# A nanobody against shikimate kinase

A lone tryptophan is the only aromatic residue in our site on shikimate kinase from Acidimicrobiales. It sits on a strand, among charged side chains and neighboring helices.

Target sequence: MSLDASVVLVGLSGTGKSTVAEWVASRAGLPARDLDSLVEDDAGASVARLFADRGEAGFRRLELEALRRVLAGPPAVIATGGGVVTTPGARDLLSGRTVLWLRARTDTLVERLAGDGVTRPLLWSTSAGSDASAGSDLAERLEAMVTERTPLYAEVATDVVDVDGLTVDQVGDRVLELVAADASAGGRR

Starting nanobody: EVQLVESGGGLVQAGGSLRLSCAASGFKLSNDESYWYRQAPGKEREWVAAIILNGLLAYADSVKGRFTISRDNSKNTVYLQMNSLKPEDTAVYYCNVIVRPSPDVIKAYWGQGTQVTVSS

Computed backbone of the complex, before any changes:
């Protein structure tokens, strides 16, 4: 299948957006793009460093600019950061685009994130170095993010894929089917 | 064929109340996720209230304690009860429902919106 328009993946960390984007891109004949990587390339610094140096607001401005640039370019399968939807300008850019929301139950996210060794500033920045276990703190922060962000993902999404219990291949096949169906039904946009 | 139609908007004095309805057709509501958004002229659309997975209710800070989202499956309708209305609540209100009509399909559907105007 060859697509004439970008496909955007949104959802929380731990849903497999980057890996699914690579899977889908290889089959759709499009490049895969990772928005966090694009920001890092542009800035010459990691996401964690950018949060430390510029705060969340500074990172979100860089993220918005990267999103605008990649959407203005050639079609791609774009994996976004989990917080991109918190920026109103980003939600505006996504309006009218093909946006798939990859989502998972909180327990699935905890399992995937706790074991992957990646530091995520908004998930790992507990202020207290307290007596709570890292797994318990992670679950609480994820529940807060789910409550905050679920309406924002729902706002921009054209389709939803529940990833719980699915492999990358199974999620990717579902994404391809939904994108193909949307292109056939919505070709008059 | 799935449609959502909002109703119940109108002009109301500050401090008053309105109940918005979002009637679904082409599928039957059960435990579907439901959302209300609003957009004032010249402003970004913002989230207002939600019923998310597991029936958890969530509200934007600006409406907590004043608005209540609910669903009545027997009437196939999602509601937004709005009390203690303020001029800043003036907006077009949109309903959104995430539906699973089959095991392989999850889709978001939108209504066309209903105007709420709160006079000072």
């Amino acid at each position: 299948m060859s697509l004439d328009a970008s496909v955007v993946l949104v959802g929380l960390s731990g849903t497999g957006k980057s890996t699914v984007a690579e899977w889908v891109a290889s089959r759709a004949g499009l490049p895969a793009r990772d928005l966090d990587s694009l920001v890092e390339d542009d800035a010459g610094a990691s996401v964690a460093r950018l949060f430390a140096d510029r705060g969340e607001a500074g990172f979100r401005r860089l993220e918005l600019e990267a999103l605008r640039r990649v959407l203005a370019g050639p079609p791609a399968v774009i994996a976004t950061g989990g917080g991109v939807v918190t920026t109103p300008g980003a939600r505006d850019l996504l309006s009218g685009r093909t946006v798939l929301w990859l989502r998972a139950r909180t327990d699935t996210l905890v399992e995937r994130l706790a074991g992957d060794g990646v530091t995520r500033p908004l998930l790992w920045s507990t202020s207290a170095g307290s007596d709570a276990s890292a797994g318990s703190d992670l679950a609480e922060r994820l529940e807060a993010m789910v409550t905050e962000r679920t309406p924002l993902y729902a706002e921009v999404a054209t389709d939803v894929v529940d990833v719980d219990g699915l492999t990358v291949d199974q999620v990717g096949d579902r994404v391809l089917e939904l994108v193909a169906a949307d292109a056939s039904a919505g070709g008059r946009r | 064929e799935v449609q959502l139609v909002e109703s119940g908007g109108g002009l109301v004095q500050a401090g008053g109340s309105l109940r918005l309805s979002c009637a679904a057709s082409g599928f039957k509501l059960s435990n579907d996720e439901s959302y209300w958004y609003r957009q004032a002229p010249g402003k970004e659309r913002e989230w207002v209230a939600a019923i998310i997975l597991n029936g958890l209710l969530a509200y934007a800070d600006s409406v907590k304690g004043r608005f209540t989202i609910s669903r009545d499956n027997s009437k196939n309708t999602v509601y937004l009860q709005m009390n203690s209305l303020k001029p800043e609540d003036t907006a077009v209100y949109y309903c959104n429902v995430i539906v699973r009509p089959s095991p392989d399909v999850i889709k978001a559907y939108w209504g066309q919106g209903t105007q709420v105007t709160v006079s000072s």

Both chains are numbered sequentially, without an antibody scheme. Every structure here is predicted, and every effect on binding is computed from those models rather than measured.

At the start, the binder's CDR1 and framework meet the target's helix at T150 to E155, while CDR3 follows its strand at D159 to D162. Each candidate is made from the template, the best design so far.

## Around the three CDR loops

Q: The binder's E33, in CDR1, forms a salt bridge with target R103. Does E33W make binding tighter?

A: No, predicted binding is far weaker, and no reliable pose emerges. Tryptophan removes the charge pairing and probably adds awkward bulk.

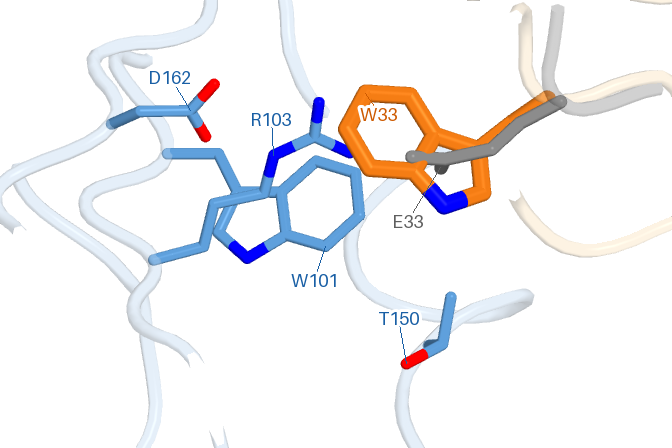
E33W overlaid on the template's pose near target R103, with the old side chain gray, the new one orange and target residues blue. Dashes in these pictures mark polar contacts in a single prediction; only those that persist from model to model count as bonds in the text.

Q: In CDR2, binder L56 grazes target T147. In CDR3, I106 touches target V160 and D162 and shares a backbone hydrogen bond with V160. What do L56S and I106L do together?

A: Predicted binding strengthens, and both mutations enter the template. S56 makes no lasting contact, while L106 keeps its hold on V160 but leaves D162. Binder D104 and A108 gain backbone bonds to target D162 and T158, respectively, and binder V105 meets target R174, though binder I52 leaves target T150. Better strand pairing may explain the gain, but neither mutation can be credited alone.

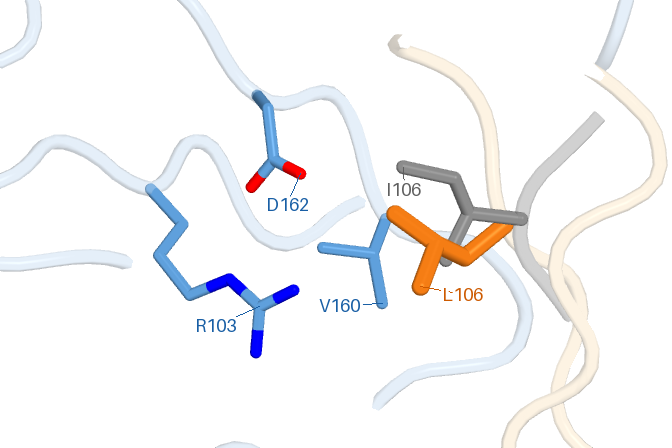
I106L beside target V160 and D162.

## The helix face

Q: Binder Y35, in CDR1, rests against target T150, P151 and A154. True or false: Y35H changes binding very little.

A: False; modelled binding deteriorates sharply, with no dependable pose. The smaller, more polar ring probably covers this largely nonpolar patch poorly.

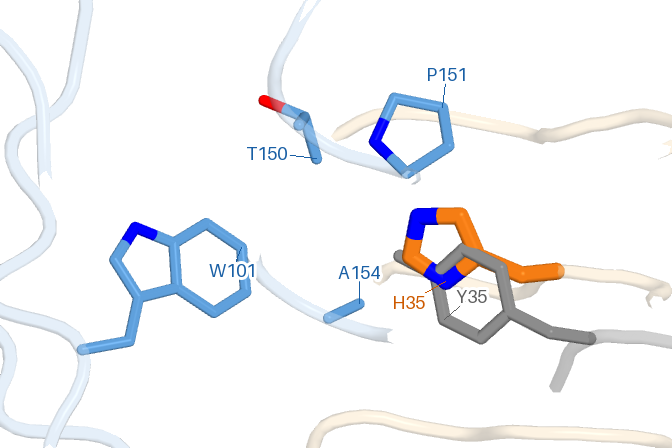
Y35H beside target T150, P151 and A154.

Q: Does Y35N, replacing the same tyrosine on that patch, bind more tightly than the template?

A: No, far less tightly in the prediction, which cannot place the binder with confidence. A short amide is likely a poor substitute for a broad ring.

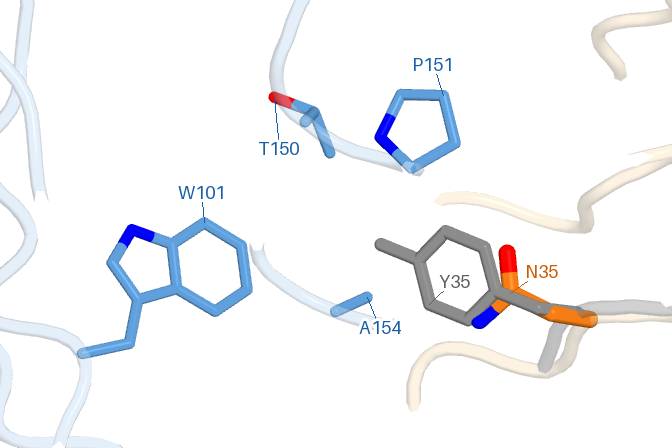
Y35N overlaid on the template's pose near target P151 and A154.

Q: Glutamine reaches farther than asparagine. What consequence does Y35Q have at this helix contact?

A: Computed binding becomes much weaker, again without a trustworthy pose. Length alone apparently cannot replace the aromatic surface, and Y35 stays.

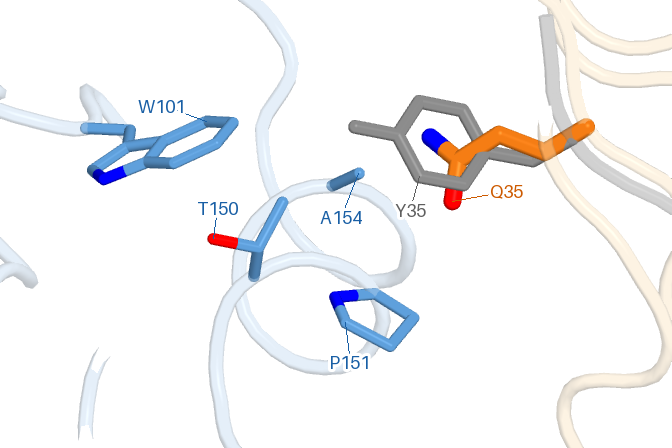
Y35Q overlaid on the template's pose near target T150 and P151.

## CDR3 along the strand and its neighboring helix

Q: Binder L106 lies against target V160 and bonds to its backbone. True or false: L106V makes little difference.

A: False; predicted binding deteriorates. Valine touches V160 and D162 but loses the backbone bond. Binder D104 loses its backbone bond to target D162 and its contact with L166, and binder V105 leaves target R174. The shorter side chain may shift the loop out of alignment.

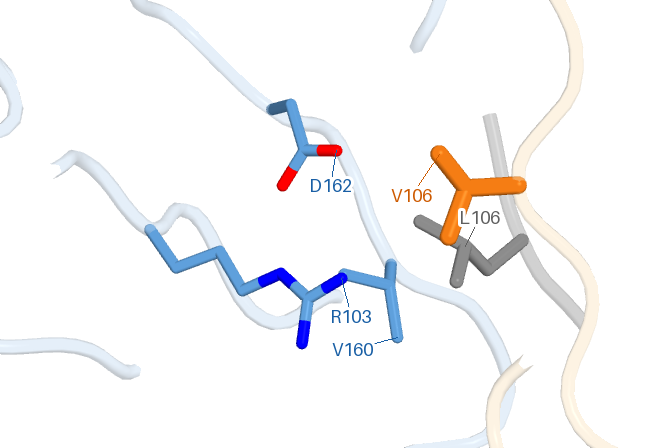
L106V beside target V160 and D162.

Q: Binder V105 leans on target R174 and L178. Does the V105I candidate bind more tightly?

A: No, about as tightly in the model, so V105 stays. Isoleucine meets the same residues, and its extra carbon seems to add nothing.

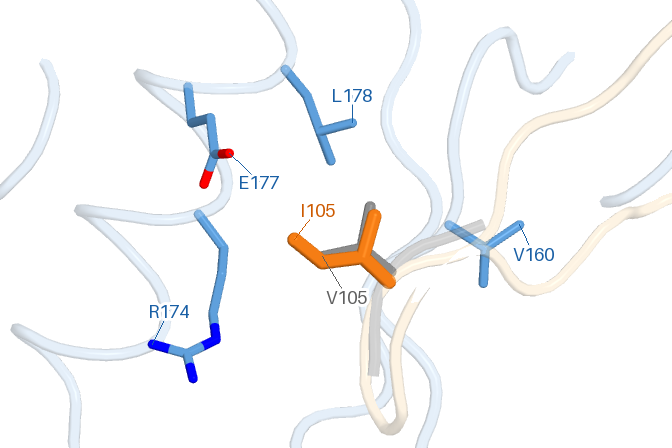
V105I beside target R174 and L178.

Q: Binder K107 forms salt bridges with target D159 and D182. What follows from K107R?

A: Predicted binding becomes stronger, and R107 joins the template. It keeps the D159 bridge and gives up D182, instead hydrogen-bonding to the backbone of target L178 and touching A181. Arginine's broad charged tip may link strand and helix better.

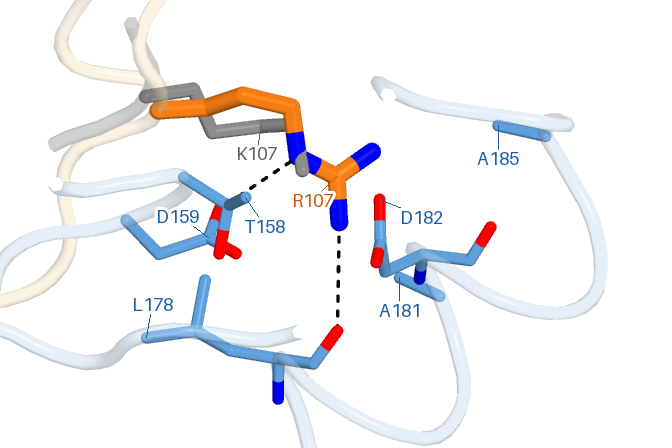
K107R among target D159, L178, A181 and D182.

## The CDR1 side

Q: Binder D32 has no persistent contact with the target. True or false: D32A leaves binding nearly unchanged.

A: False; computed binding worsens. Alanine makes no lasting contact either, so the contacts do not explain the loss.

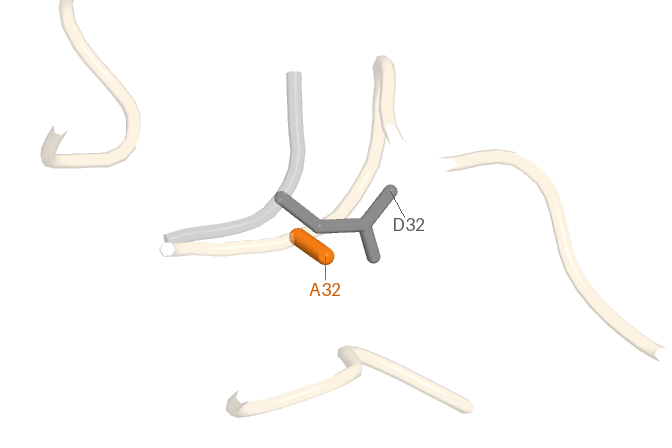
D32A, with no target residue close enough to draw.

Q: Binder Y35 still covers target T150, P151 and A154. With R107 in the template, does Y35H tighten binding?

A: No, predicted binding is weaker, though the drop is less severe than before. Histidine keeps those contacts, while binder D32 gains a salt bridge to target R103 and binder L53 touches that arginine. Reaching the same neighbors apparently does not make up for a smaller, more polar ring.

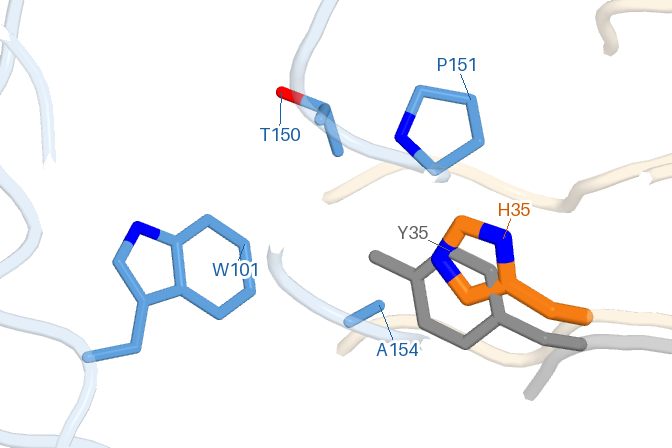
Y35H near target W101, T150, P151 and A154.

## The flanks of CDR3

Q: Binder R107 engages target D159, L178 and A181. What does R107Y do to binding?

A: It becomes far weaker in the model, with no convincing pose. Tyrosine cannot form the salt bridge, which suggests that positive charge matters here.

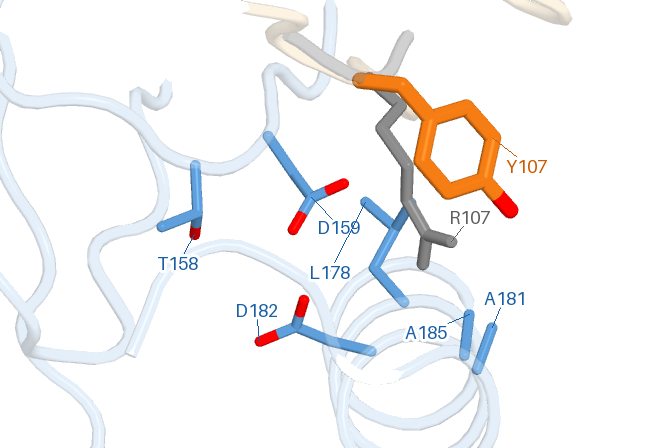
R107Y overlaid on the template's pose near target D159 and D182.

Q: Binder N96, at the base of CDR3, only brushes target A154. True or false: N96Y has little effect.

A: False; predicted binding falls steeply, and the pose is uncertain. There may be no room for a large ring.

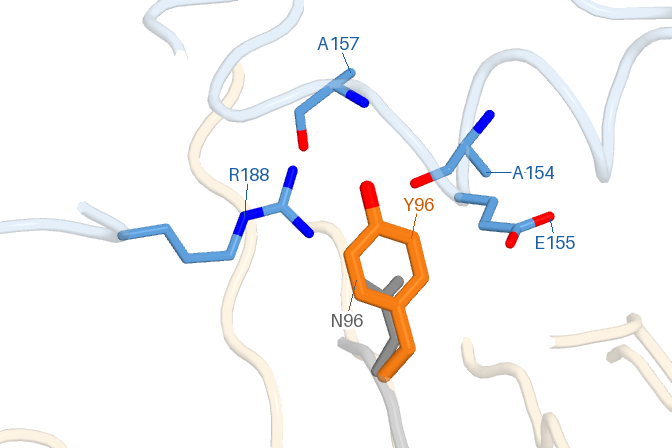
N96Y overlaid on the template's pose near target A154 and E155.

Q: Binder A108 shares a backbone hydrogen bond with target T158. Does A108Y give a tighter complex?

A: No, a much looser one is predicted, with no reliable placement. Tyrosine's bulk plausibly holds the backbones apart.

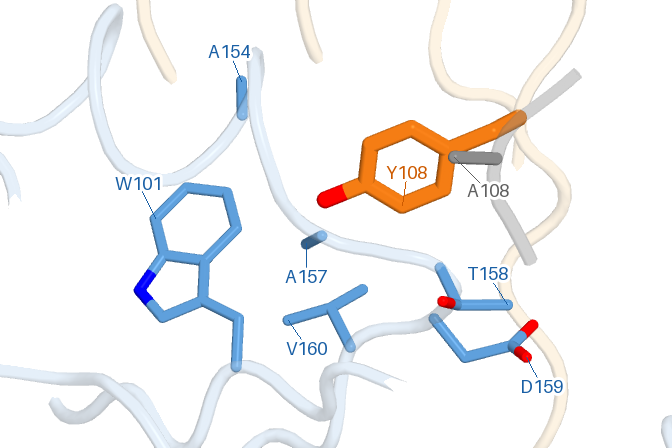
A108Y beside target A154, T158 and V160.

## Where helices and strands meet

Q: Binder Y35 covers target T150, P151 and A154, and binder V105 now rests on target L178. What consequence do Y35W and V105I have together?

A: Essentially none is predicted, and the template stays. Both new residues keep those contacts. Since V105I alone is neutral on an earlier template, tryptophan seems an adequate aromatic substitute.

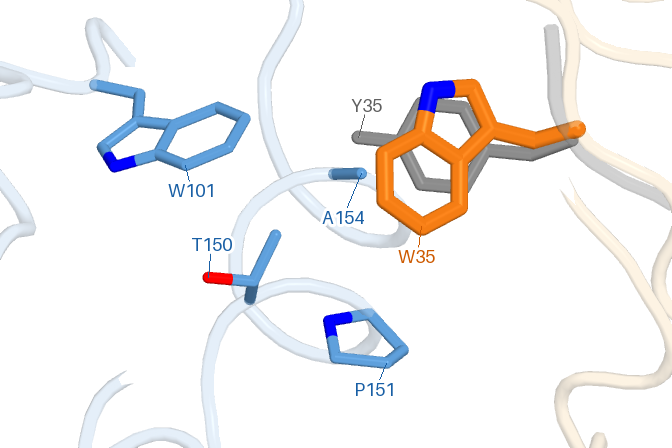
Y35W beside target T150, P151 and A154.

Q: Binder I98, in CDR3, sits against target V160. True or false: I98L changes binding very little.

A: False; predicted binding improves greatly, and L98 enters the template. Leucine only skims target W101 and V160, so added contact does not explain the gain. Moving the branch away from the backbone may let the loop settle more comfortably.

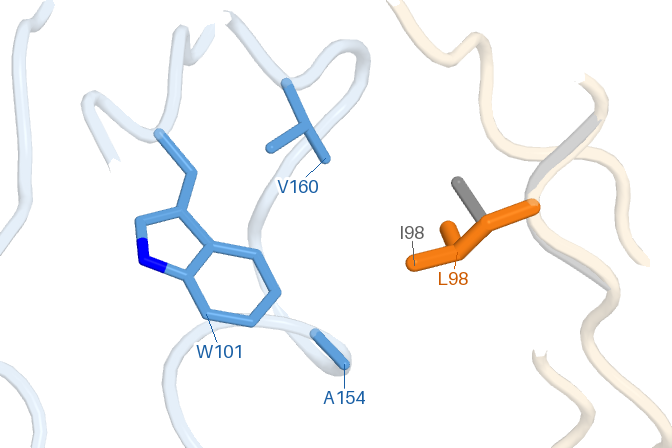
I98L beside target W101, A154 and V160.

Q: Binder D104, in CDR3, bonds to the backbone of target D162, touches L166 and forms a salt bridge with R174. Does D104E tighten binding?

A: No, expected binding is about the same, and D104 stays. Glutamate preserves all these interactions, so either acid appears to fit.

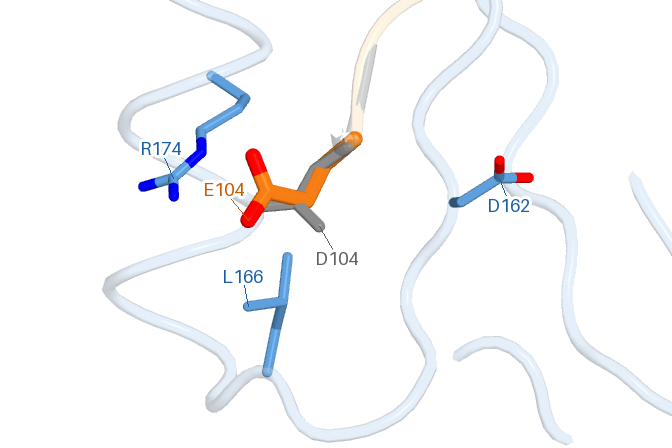
D104E beside target D162, L166 and R174.

## The whole interface

The best design carries L56S, I98L, I106L and K107R. It is predicted to bind far better than the starting nanobody, with a confidently modelled interface.

Final sequence: EVQLVESGGGLVQAGGSLRLSCAASGFKLSNDESYWYRQAPGKEREWVAAIILNGSLAYADSVKGRFTISRDNSKNTVYLQMNSLKPEDTAVYYCNVLVRPSPDVLRAYWGQGTQVTVSS

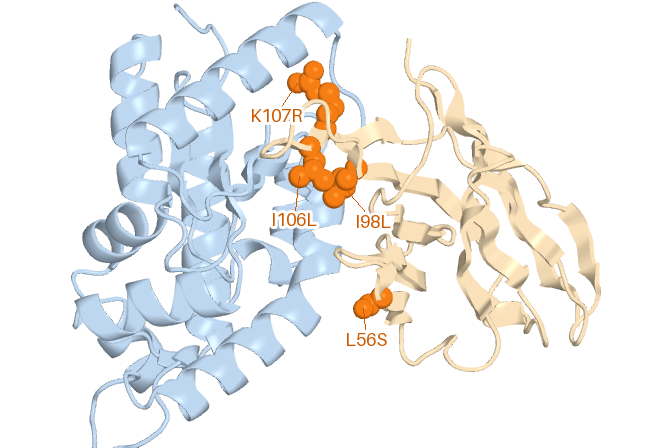
The final complex, with the target pale blue, the binder pale orange and the mutated side chains as orange spheres.

What does this target want? The predictions favor a CDR3 whose backbone at positions 104, 106 and 108 pairs with target D162, V160 and T158. Around that pairing, they prefer leucine at binder positions 98 and 106, and arginine at 107 facing target D159. Either acid at binder 104 suits target R174, and valine or isoleucine serves at 105.

On the helix face, they favor a large aromatic at binder 35, with framework Y37, W47 and W110 resting nearby on target P151 or E155. They also favor keeping binder E33 opposite target R103, and binder D32 despite its lack of steady contact.

They disfavor smaller polar residues at binder 35, valine at 106, and the bulky aromatics tried at 33, 96, 107 and 108. In these models, the gains at the interface come with modest changes of shape that preserve a side chain's chemistry.